Antibody edits against a Burkholderiaceae TonB family protein

The target is a TonB family protein from Burkholderiaceae: MQVSAPKNVPTLQCNFVKPDYPSMSRRRGESGTAYIHFVVGVTGKIESVDLEKSSGYPRLDDAARDAMRSTTCRPYIENGQAIRAARTQPYNFGLTD

The starting antibody Fv, with its heavy (H:) and light (L:) chains each numbered sequentially: VH: QVQLQESGPGLVKPSETLSLTCTVSGFSVSRHQWHWVRQAPGKGLEWLGVIRPGGSTTYNTPFTSRLTISVDTSKNQFSLKLSSVTAADTAVYYCAREEGGSLDHWGQGTLVTVSS VL: EIVLTQSPDFQSVTPKEKVTITCRASQSVIMVLHWYQQKPDQSPKLLIKHAEYLDSGIPSRFSGSGSGTDFTLTINSLEAEDAATYYCQQNYDKISTFGQGTKLEIK

Predicted starting complex, target first:
């Protein structure tokens, strides 16, 4: 198995975790979408979690990071070999009345 | 359900200010980002600007000196004012809601004609 | 400003055919690229969000793909009701933009 620089891929098979909506954010009416860049290692473990585009609110951004850290993925296979793969995941925090 | 309705004068004279209101029902105006988009007759969609919770705005570059977007939480409305209009500002004007990064609800559109 | 260039501008199509529309961004928008359908005298309607996710109620014959700068909208088996103008939109940048539109007509 060879380790290479992560490749941006069109899809990854992951069990994404829904973020917990922070109670203070809900009370203050904070909403938005955070975009989290993540890297899946050759074993399927999340190797990095980075905020690529903020929701506009740090508490929401942190909740999105935490949800990504709890996510599990299958290794990305290309030409019969697991490679390090990267993608960006949107996390929407919406309020309903 | 969320509904958006544009209202305002359909005819505006050159050099005057175009003023439109979007009335939001079924959801609080203070909880989303709200956009204005226009479409000149026979042309494509042109993004004008957005207002966010808390009142911050971003305007498309050609409009930064002429465009104001504002919100009235007591009436659950947001508004557009475009100053110093010309015939080039003749268009159908749409208001829209942003949810999850995309514009998921649109008003029906209102035609504004700039003519002497 | 991020410019979105759609291809083609216009296409006359036969029902049941596969239709492909492209959208190319002047710089990366990651996957913050959405597709809208606009029928004559109607408001735009959201079809696909974040390049590939169908909005609720959109028929499965519609699909989207792409990331970065190159995006595709596909209609796998065209229906007569799909005659419309299609727009891509990026909402990655602080200033959002639309493509110039692709008009599909039934032959």
């Amino acid at each position: 198995m060879q380790v290479s620089a992560p490749k941006n891929v069109p899809t990854l098979q992951c069990n994404f975790v829904k973020p917990d909506y922070p109670s203070m954010s809900r009370r203050r009416g904070e909403s938005g979408t955070a975009y989290i860049h993540f890297v899946v290692g050759v074993t399927g473990k999340i190797e990095s979690v980075d905020l690529e585009k903020s929701s506009g609110y740090p508490r929401l951004d942190d909740a999105a990071r935490d949800a990504m850290r709890s996510t599990t993925c299958r290794p990305y296979i290309e030409n019969g070999q697991a490679i390090r793969a990267a993608r960006t995941q949107p996390y929407n925090f919406g309020l309903t009345d | 359900q969320v509904q958006l309705q544009e209202s305002g004068p359909g005819l505006v004279k050159p050099s005057e200010t175009l003023s439109l209101t979007c009335t939001v029902s079924g959801f609080s105006v203070s909880r989303h980002q709200w956009h204005w988009v226009r479409q000149a007759p026979g042309k494509g969609l042109e993004w004008l600007g957005v207002i966010r919770p808390g009142g911050s705005t971003t305007y498309n570059t050609p409009f930064t000196s002429r465009l104001t977007i504002s919100v009235d939480t007591s009436k659950n409305q947001f508004s557009l004012k475009l100053s110093s209009v010309t015939a080039a500002d003749t268009a159908v004007y749409y208001c829209a809601r942003e949810e999850g990064g995309s514009l998921d609800h649109w008003g029906q559109g209102t035609l504004v004609t700039v003519s002497s | 400003e991020i410019v979105l260039t759609q291809s083609p501008d216009f296409q006359s199509v036969t029902p049941k055919e596969k239709v492909t529309i492209t959208c190319r961004a002047s710089q990366s928008v990651i996957m913050v690229l959405h597709w809208y359908q606009q029928k004559p005298d109607q408001s735009p309607k959201l079809l696909i969000k974040h390049a590939e996710y169908l909005d609720s109620g959109i028929p499965s014959r519609f699909s989207g793909s792409g990331s970065g700068t190159d995006f595709t909208l596909t209609i796998n088996s065209l229906e007569a009701e799909d005659a419309a103008t299609y727009y891509c939109q990026q909402n990655y940048d602080k200033i959002s933009t639309f493509g110039q539109g692709t008009k599909l007509e039934i032959k």

Every structure and every change in binding described here is computed, not measured.

Does F to D at position H:27 weaken binding?

Prediction: Yes, it does. H:F27 rests against target L95 and T96, and the mutant has no reliable pose. A small, charged aspartate is probably a poor substitute for a nonpolar ring. The starting design remains the template, the best design so far.

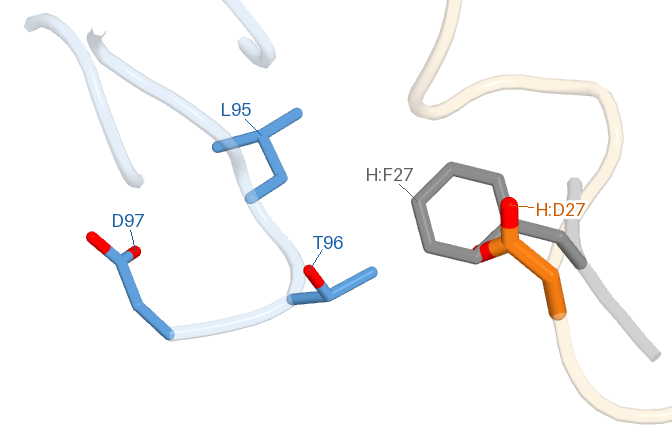
F to D at H:27 beside target L95, T96 and D97, with the old side chain gray, the new one orange and the target blue. Throughout, dashed lines are the polar contacts of just the one model drawn; only those that persist from model to model count as bonds in the text.

Is binding preserved with G to L at position H:101 and N to E at position L:91?

Prediction: No, it is reduced. H:G101 grazes target T33 and Y35, and L:N91 grazes target K53. The mutant cannot be placed with confidence, so neither edit can be singled out, and both are dropped.

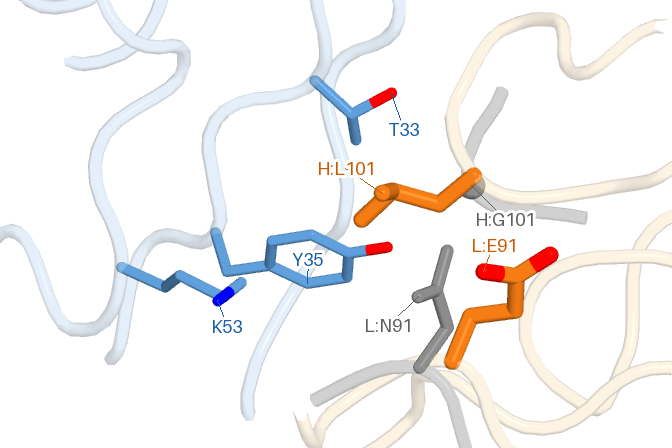
G to L at H:101 and N to E at L:91, with target T33, Y35 and K53.

What is the effect of S to I at position H:28 with N to Q at position L:91?

Prediction: Favourable, as binding improves. H:I28 keeps the backbone hydrogen bond to target D97 and adds packing against it, while L:91 still only brushes target K53. H:H32 gains a hydrogen bond to target D97, H:R31 trades one with target S31 for one with T96, and H:F27 loses its packing. The larger isoleucine may help, though the edits are not separated here. Both enter the template.

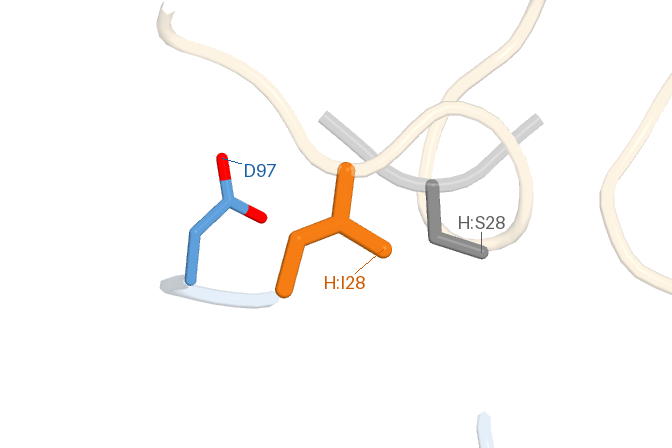
S to I at H:28, with target D97.

Do H to Y at position H:32 and V to Y at position L:32 weaken binding?

Prediction: Yes, greatly. H:H32 hydrogen bonds to target D97, and L:V32 lies against target Y35. No dependable pose emerges for the mutant, perhaps because one or both tyrosines are too bulky. The template stands.

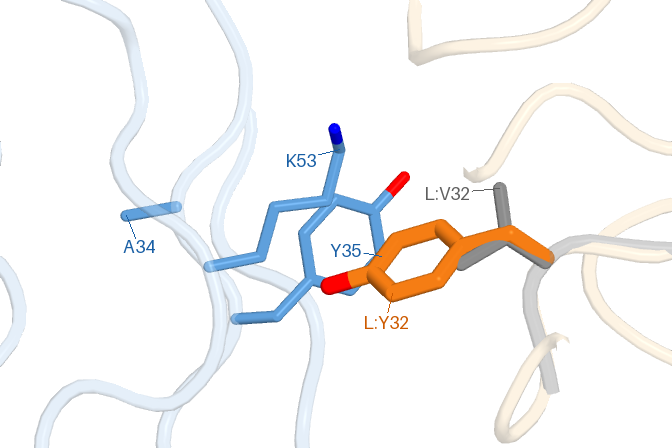
V to Y at L:32, overlaid on the template's pose, with target A34, Y35 and K53.

Is binding preserved with F to Y at position H:27 and V to Y at position L:32?

Prediction: No, it falls sharply. H:F27 only skims target D97 in the template, L:V32 meets target Y35, and the mutant's placement is uncertain. Two rejected mutants now share L:Y32, suggesting crowding beside target Y35 without proving it.

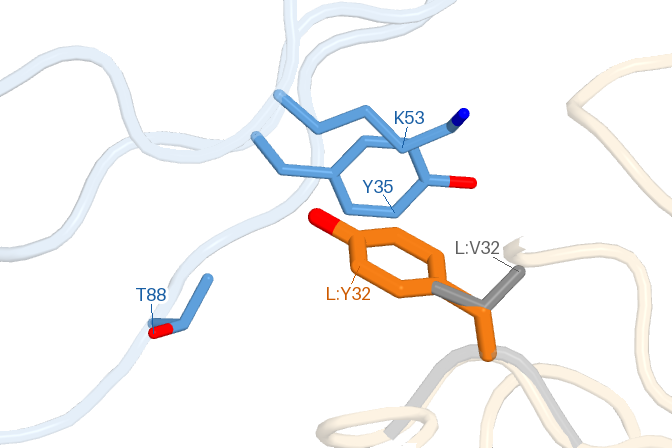
V to Y at L:32, overlaid on the template's pose, with target Y35, K53 and T88.

How do G to M at position H:26 and Q to S at position L:91 affect binding?

Prediction: Favourably, and both join the template. The old residues graze target D97 and K53 respectively, and neither new one makes a lasting contact, so the benefit may be indirect. H:I28 now bonds backbone to backbone with target D97, and H:R31 swaps its bond to target T96 for a salt bridge to D97. H:H32 exchanges its hydrogen bond for packing against target L95.

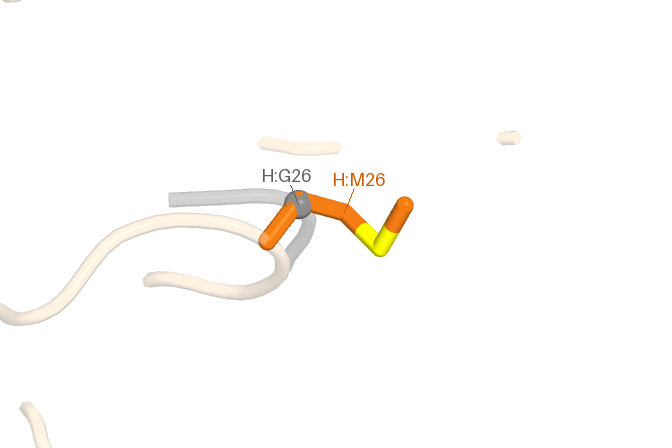
G to M at H:26, with no target residue near enough to draw.

Does E to R at position H:99 weaken binding?

Prediction: Yes, severely. H:E99 hydrogen bonds to target N92, which arginine hardly contacts, and H:H32 loses its packing against target L95. Glutamate can accept a hydrogen bond from an asparagine amide, a role the longer, positive arginine probably cannot fill. Glutamate stays.

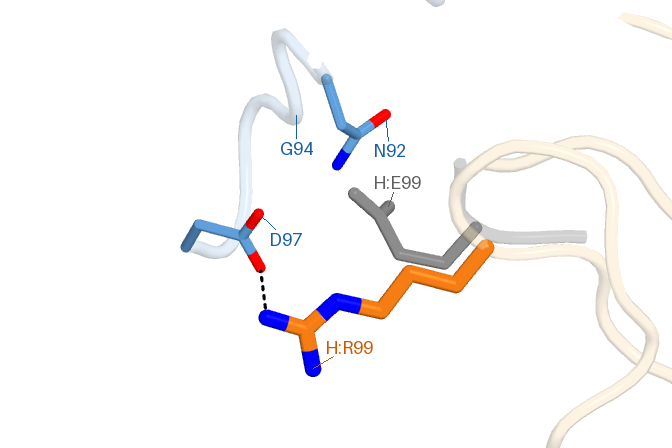
E to R at H:99, with target N92, G94 and D97.

Is binding preserved with I to H at position L:30?

Prediction: No, it is much reduced. L:I30 nestles against target E52 and T88, whereas the mutant finds no convincing pose. A flat, polar ring seems unable to replace the branched hydrocarbon, which the template keeps.

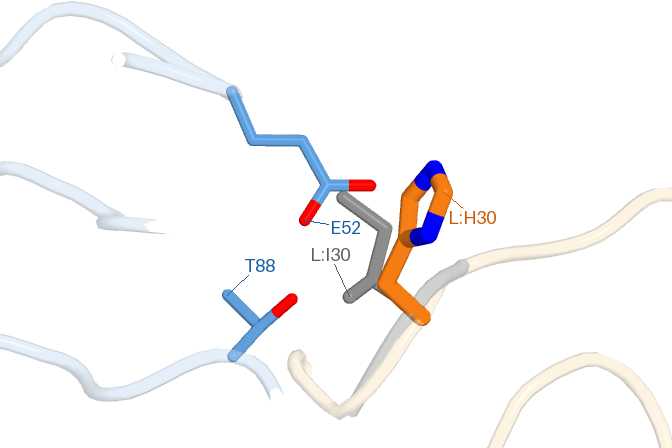
I to H at L:30, overlaid on the template's pose, with target E52 and T88.

How would you characterise the effect of H to V at position L:50?

Prediction: Very unfavourable, as binding suffers badly. L:H50 hydrogen bonds to target Y35 and packs against both Y35 and P90. Valine retains only the P90 contact, presumably because it is shorter and has no polar group. L:I30 picks up packing against target Y35, apparently too little to compensate, and histidine stays.

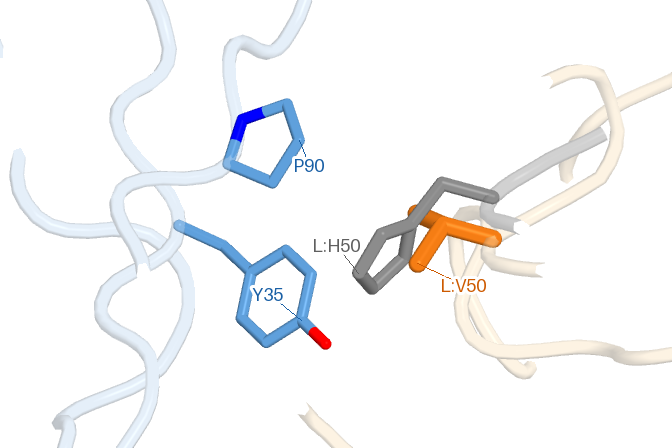
H to V at L:50, with target Y35 and P90.

Does F to G at position H:27 weaken binding?

Prediction: Yes, by a wide margin. Both residues merely brush target D97, so direct contact does not explain it. Nearby, H:I28 loses its backbone bond to target D97, and H:H32 its packing against target L95 and D97. The ring, which is retained, may brace this loop in a way that neither glycine nor aspartate can.

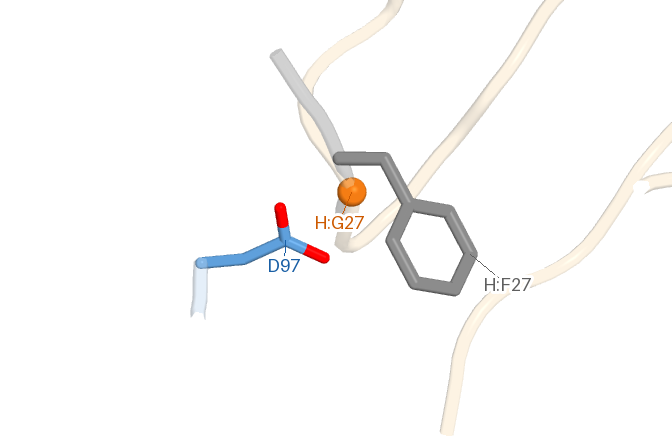
F to G at H:27, with target D97.

Is binding preserved with G to T at position H:101 and H to Y at position L:50?

Prediction: No, it drops steeply. H:G101 lightly touches target T33, and L:H50 engages target Y35 and P90. The mutant has no trustworthy pose. Either larger side chain could crowd this patch, and neither is kept.

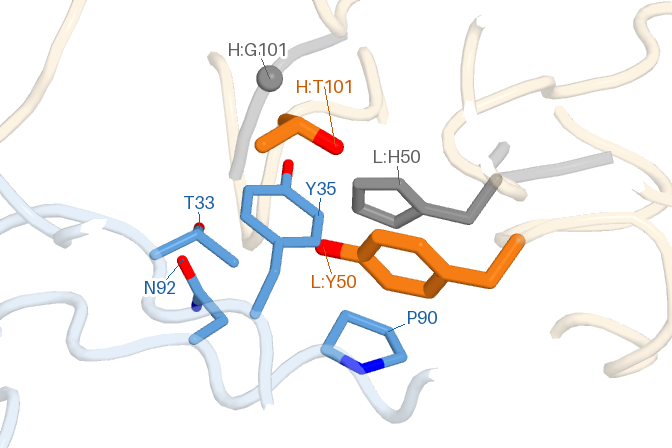
H to Y at L:50 and G to T at H:101, with target T33, Y35, P90 and N92.

What does M to G at position L:31 do to binding?

Prediction: The effect is unfavourable, and binding suffers. L:M31 lies across target Y35 and T88, while glycine holds no stable contact and the pose shifts. Methionine's flexible, nonpolar side chain probably helps seat the antibody on these strands, and it stays.

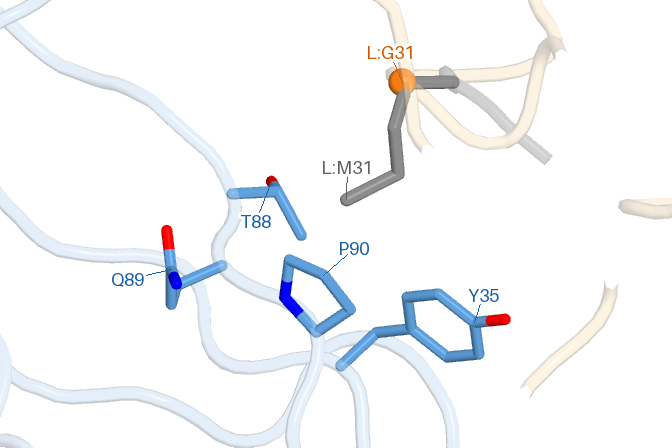
M to G at L:31, with target Y35, T88, Q89 and P90.

Do I to T at position H:28 and E to L at position H:99 weaken binding?

Prediction: Yes, greatly. H:T28 hydrogen bonds to target D97 but lacks isoleucine's packing, and nonpolar H:L99 loses the bond to target N92. That loss echoes the arginine mutant, though either edit may contribute. The template is unchanged.

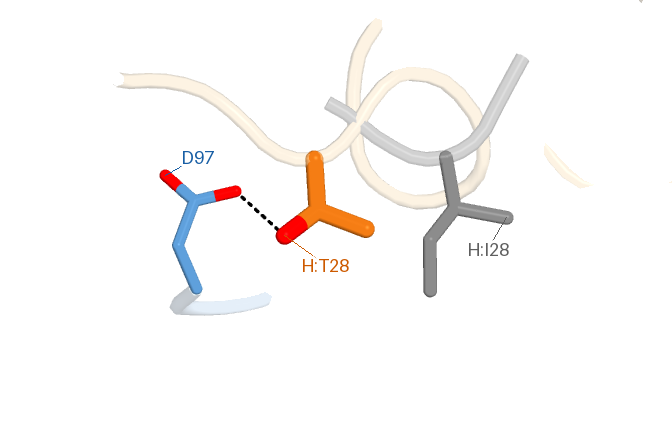
I to T at H:28, with target D97.

Is binding preserved with I to K at position H:28 and G to R at position H:100?

Prediction: No, it is far weaker. H:I28 holds target D97, and H:G100 sits just within reach of target T33, Y35 and N92. Lysine might seem a natural partner for aspartate, but the mutant cannot be reliably placed. Arginine may lack room where glycine fits. Both edits are discarded.

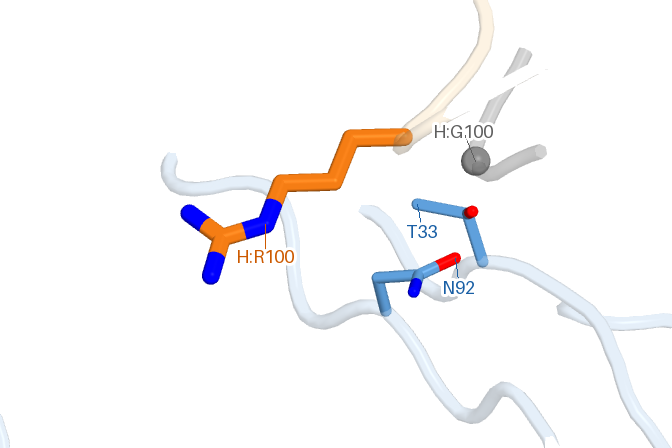
G to R at H:100, with target T33 and N92.

What is the effect of I to Y at position H:28 with I to H at position L:30?

Prediction: Strongly unfavourable for binding. The template's isoleucines meet target D97 (H:28) and target E52 and T88 (L:30), and the mutant's pose is unresolved. L:H30 alone already carries a large penalty, so this says little about the tyrosine. Both isoleucines stay.

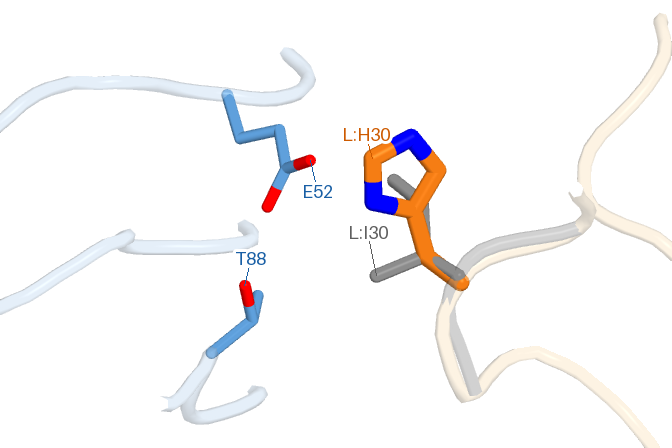
I to H at L:30, overlaid on the template's pose, with target E52 and T88.

Does I to S at position H:28 weaken binding?

Prediction: Yes, it does. Serine makes a backbone hydrogen bond to target D97 but does not pack against it. The H:R31 salt bridge and the contact of H:H32 with target L95 also go. This reversal isolates H:I28 as useful, probably for its packing, and the template keeps it.

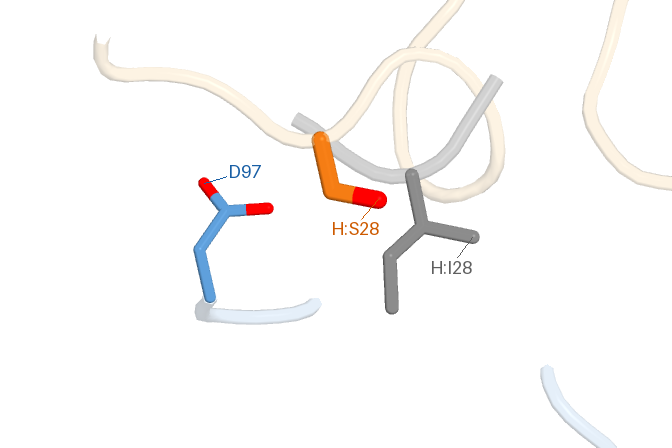
I to S at H:28, with target D97.

Is binding preserved with V to A at position L:32?

Prediction: Preserved and improved. Alanine still rests against target Y35, and H:G100 gains a backbone hydrogen bond to target T33. H:H32 regains its bond to target D97, while H:R31 loses its packing. A smaller side chain may let the surfaces settle closer, consistent with the poor showing of both L:Y32 mutants. The edit enters the template.

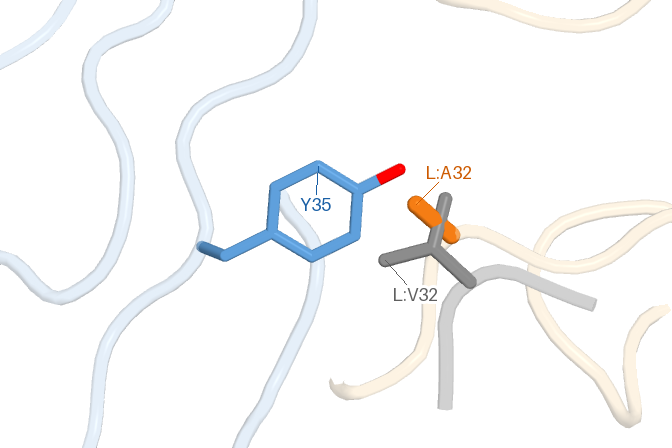
V to A at L:32, with target Y35.

The best design overall carries H:M26, H:I28, L:A32 and L:S91. It has a confidently modelled interface and is predicted to bind far better than the start: VH: QVQLQESGPGLVKPSETLSLTCTVSMFIVSRHQWHWVRQAPGKGLEWLGVIRPGGSTTYNTPFTSRLTISVDTSKNQFSLKLSSVTAADTAVYYCAREEGGSLDHWGQGTLVTVSS VL: EIVLTQSPDFQSVTPKEKVTITCRASQSVIMALHWYQQKPDQSPKLLIKHAEYLDSGIPSRFSGSGSGTDFTLTINSLEAEDAATYYCQQSYDKISTFGQGTKLEIK

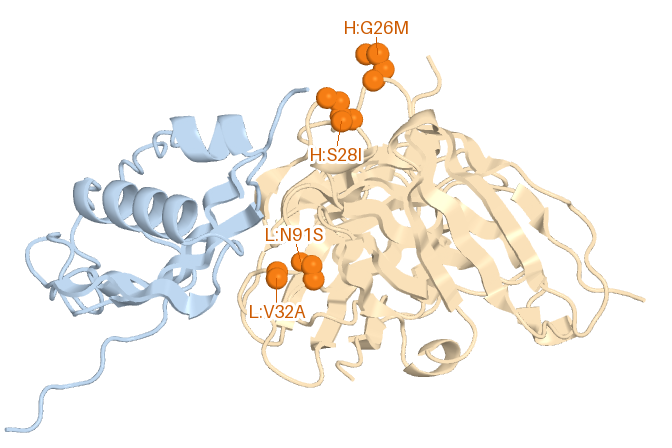
The final complex, with the target pale blue, the antibody pale orange and side chains that differ from the start as orange spheres.

On the target's strands, the predictions favour close packing around Y35 by nonpolar side chains at L:30 and L:31 and a small one at L:32. Histidine suits L:50, where it hydrogen bonds to target Y35 and lies against T33 and P90. Around this patch, H:E99 bonds to target N92, the H:G100 backbone to target T33 and L:Y53 to target Q89, while L:E52 forms a salt bridge with target R87 and L:Y92 leans on target K53.

At target D97, in a loop, they favour isoleucine at H:28 for packing and histidine at H:32 for hydrogen bonding, with H:F27 as a likely support. H:M26 and L:S91 are favoured as a pair, without a clear direct role.

The predictions argue against removing the ring at H:27, shrinking H:28 or L:31, placing histidine at L:30, or giving up the hydrogen bonds at H:99 and L:50. Extra bulk at L:32, H:100 and H:101 also looks risky, although that evidence comes only from paired edits.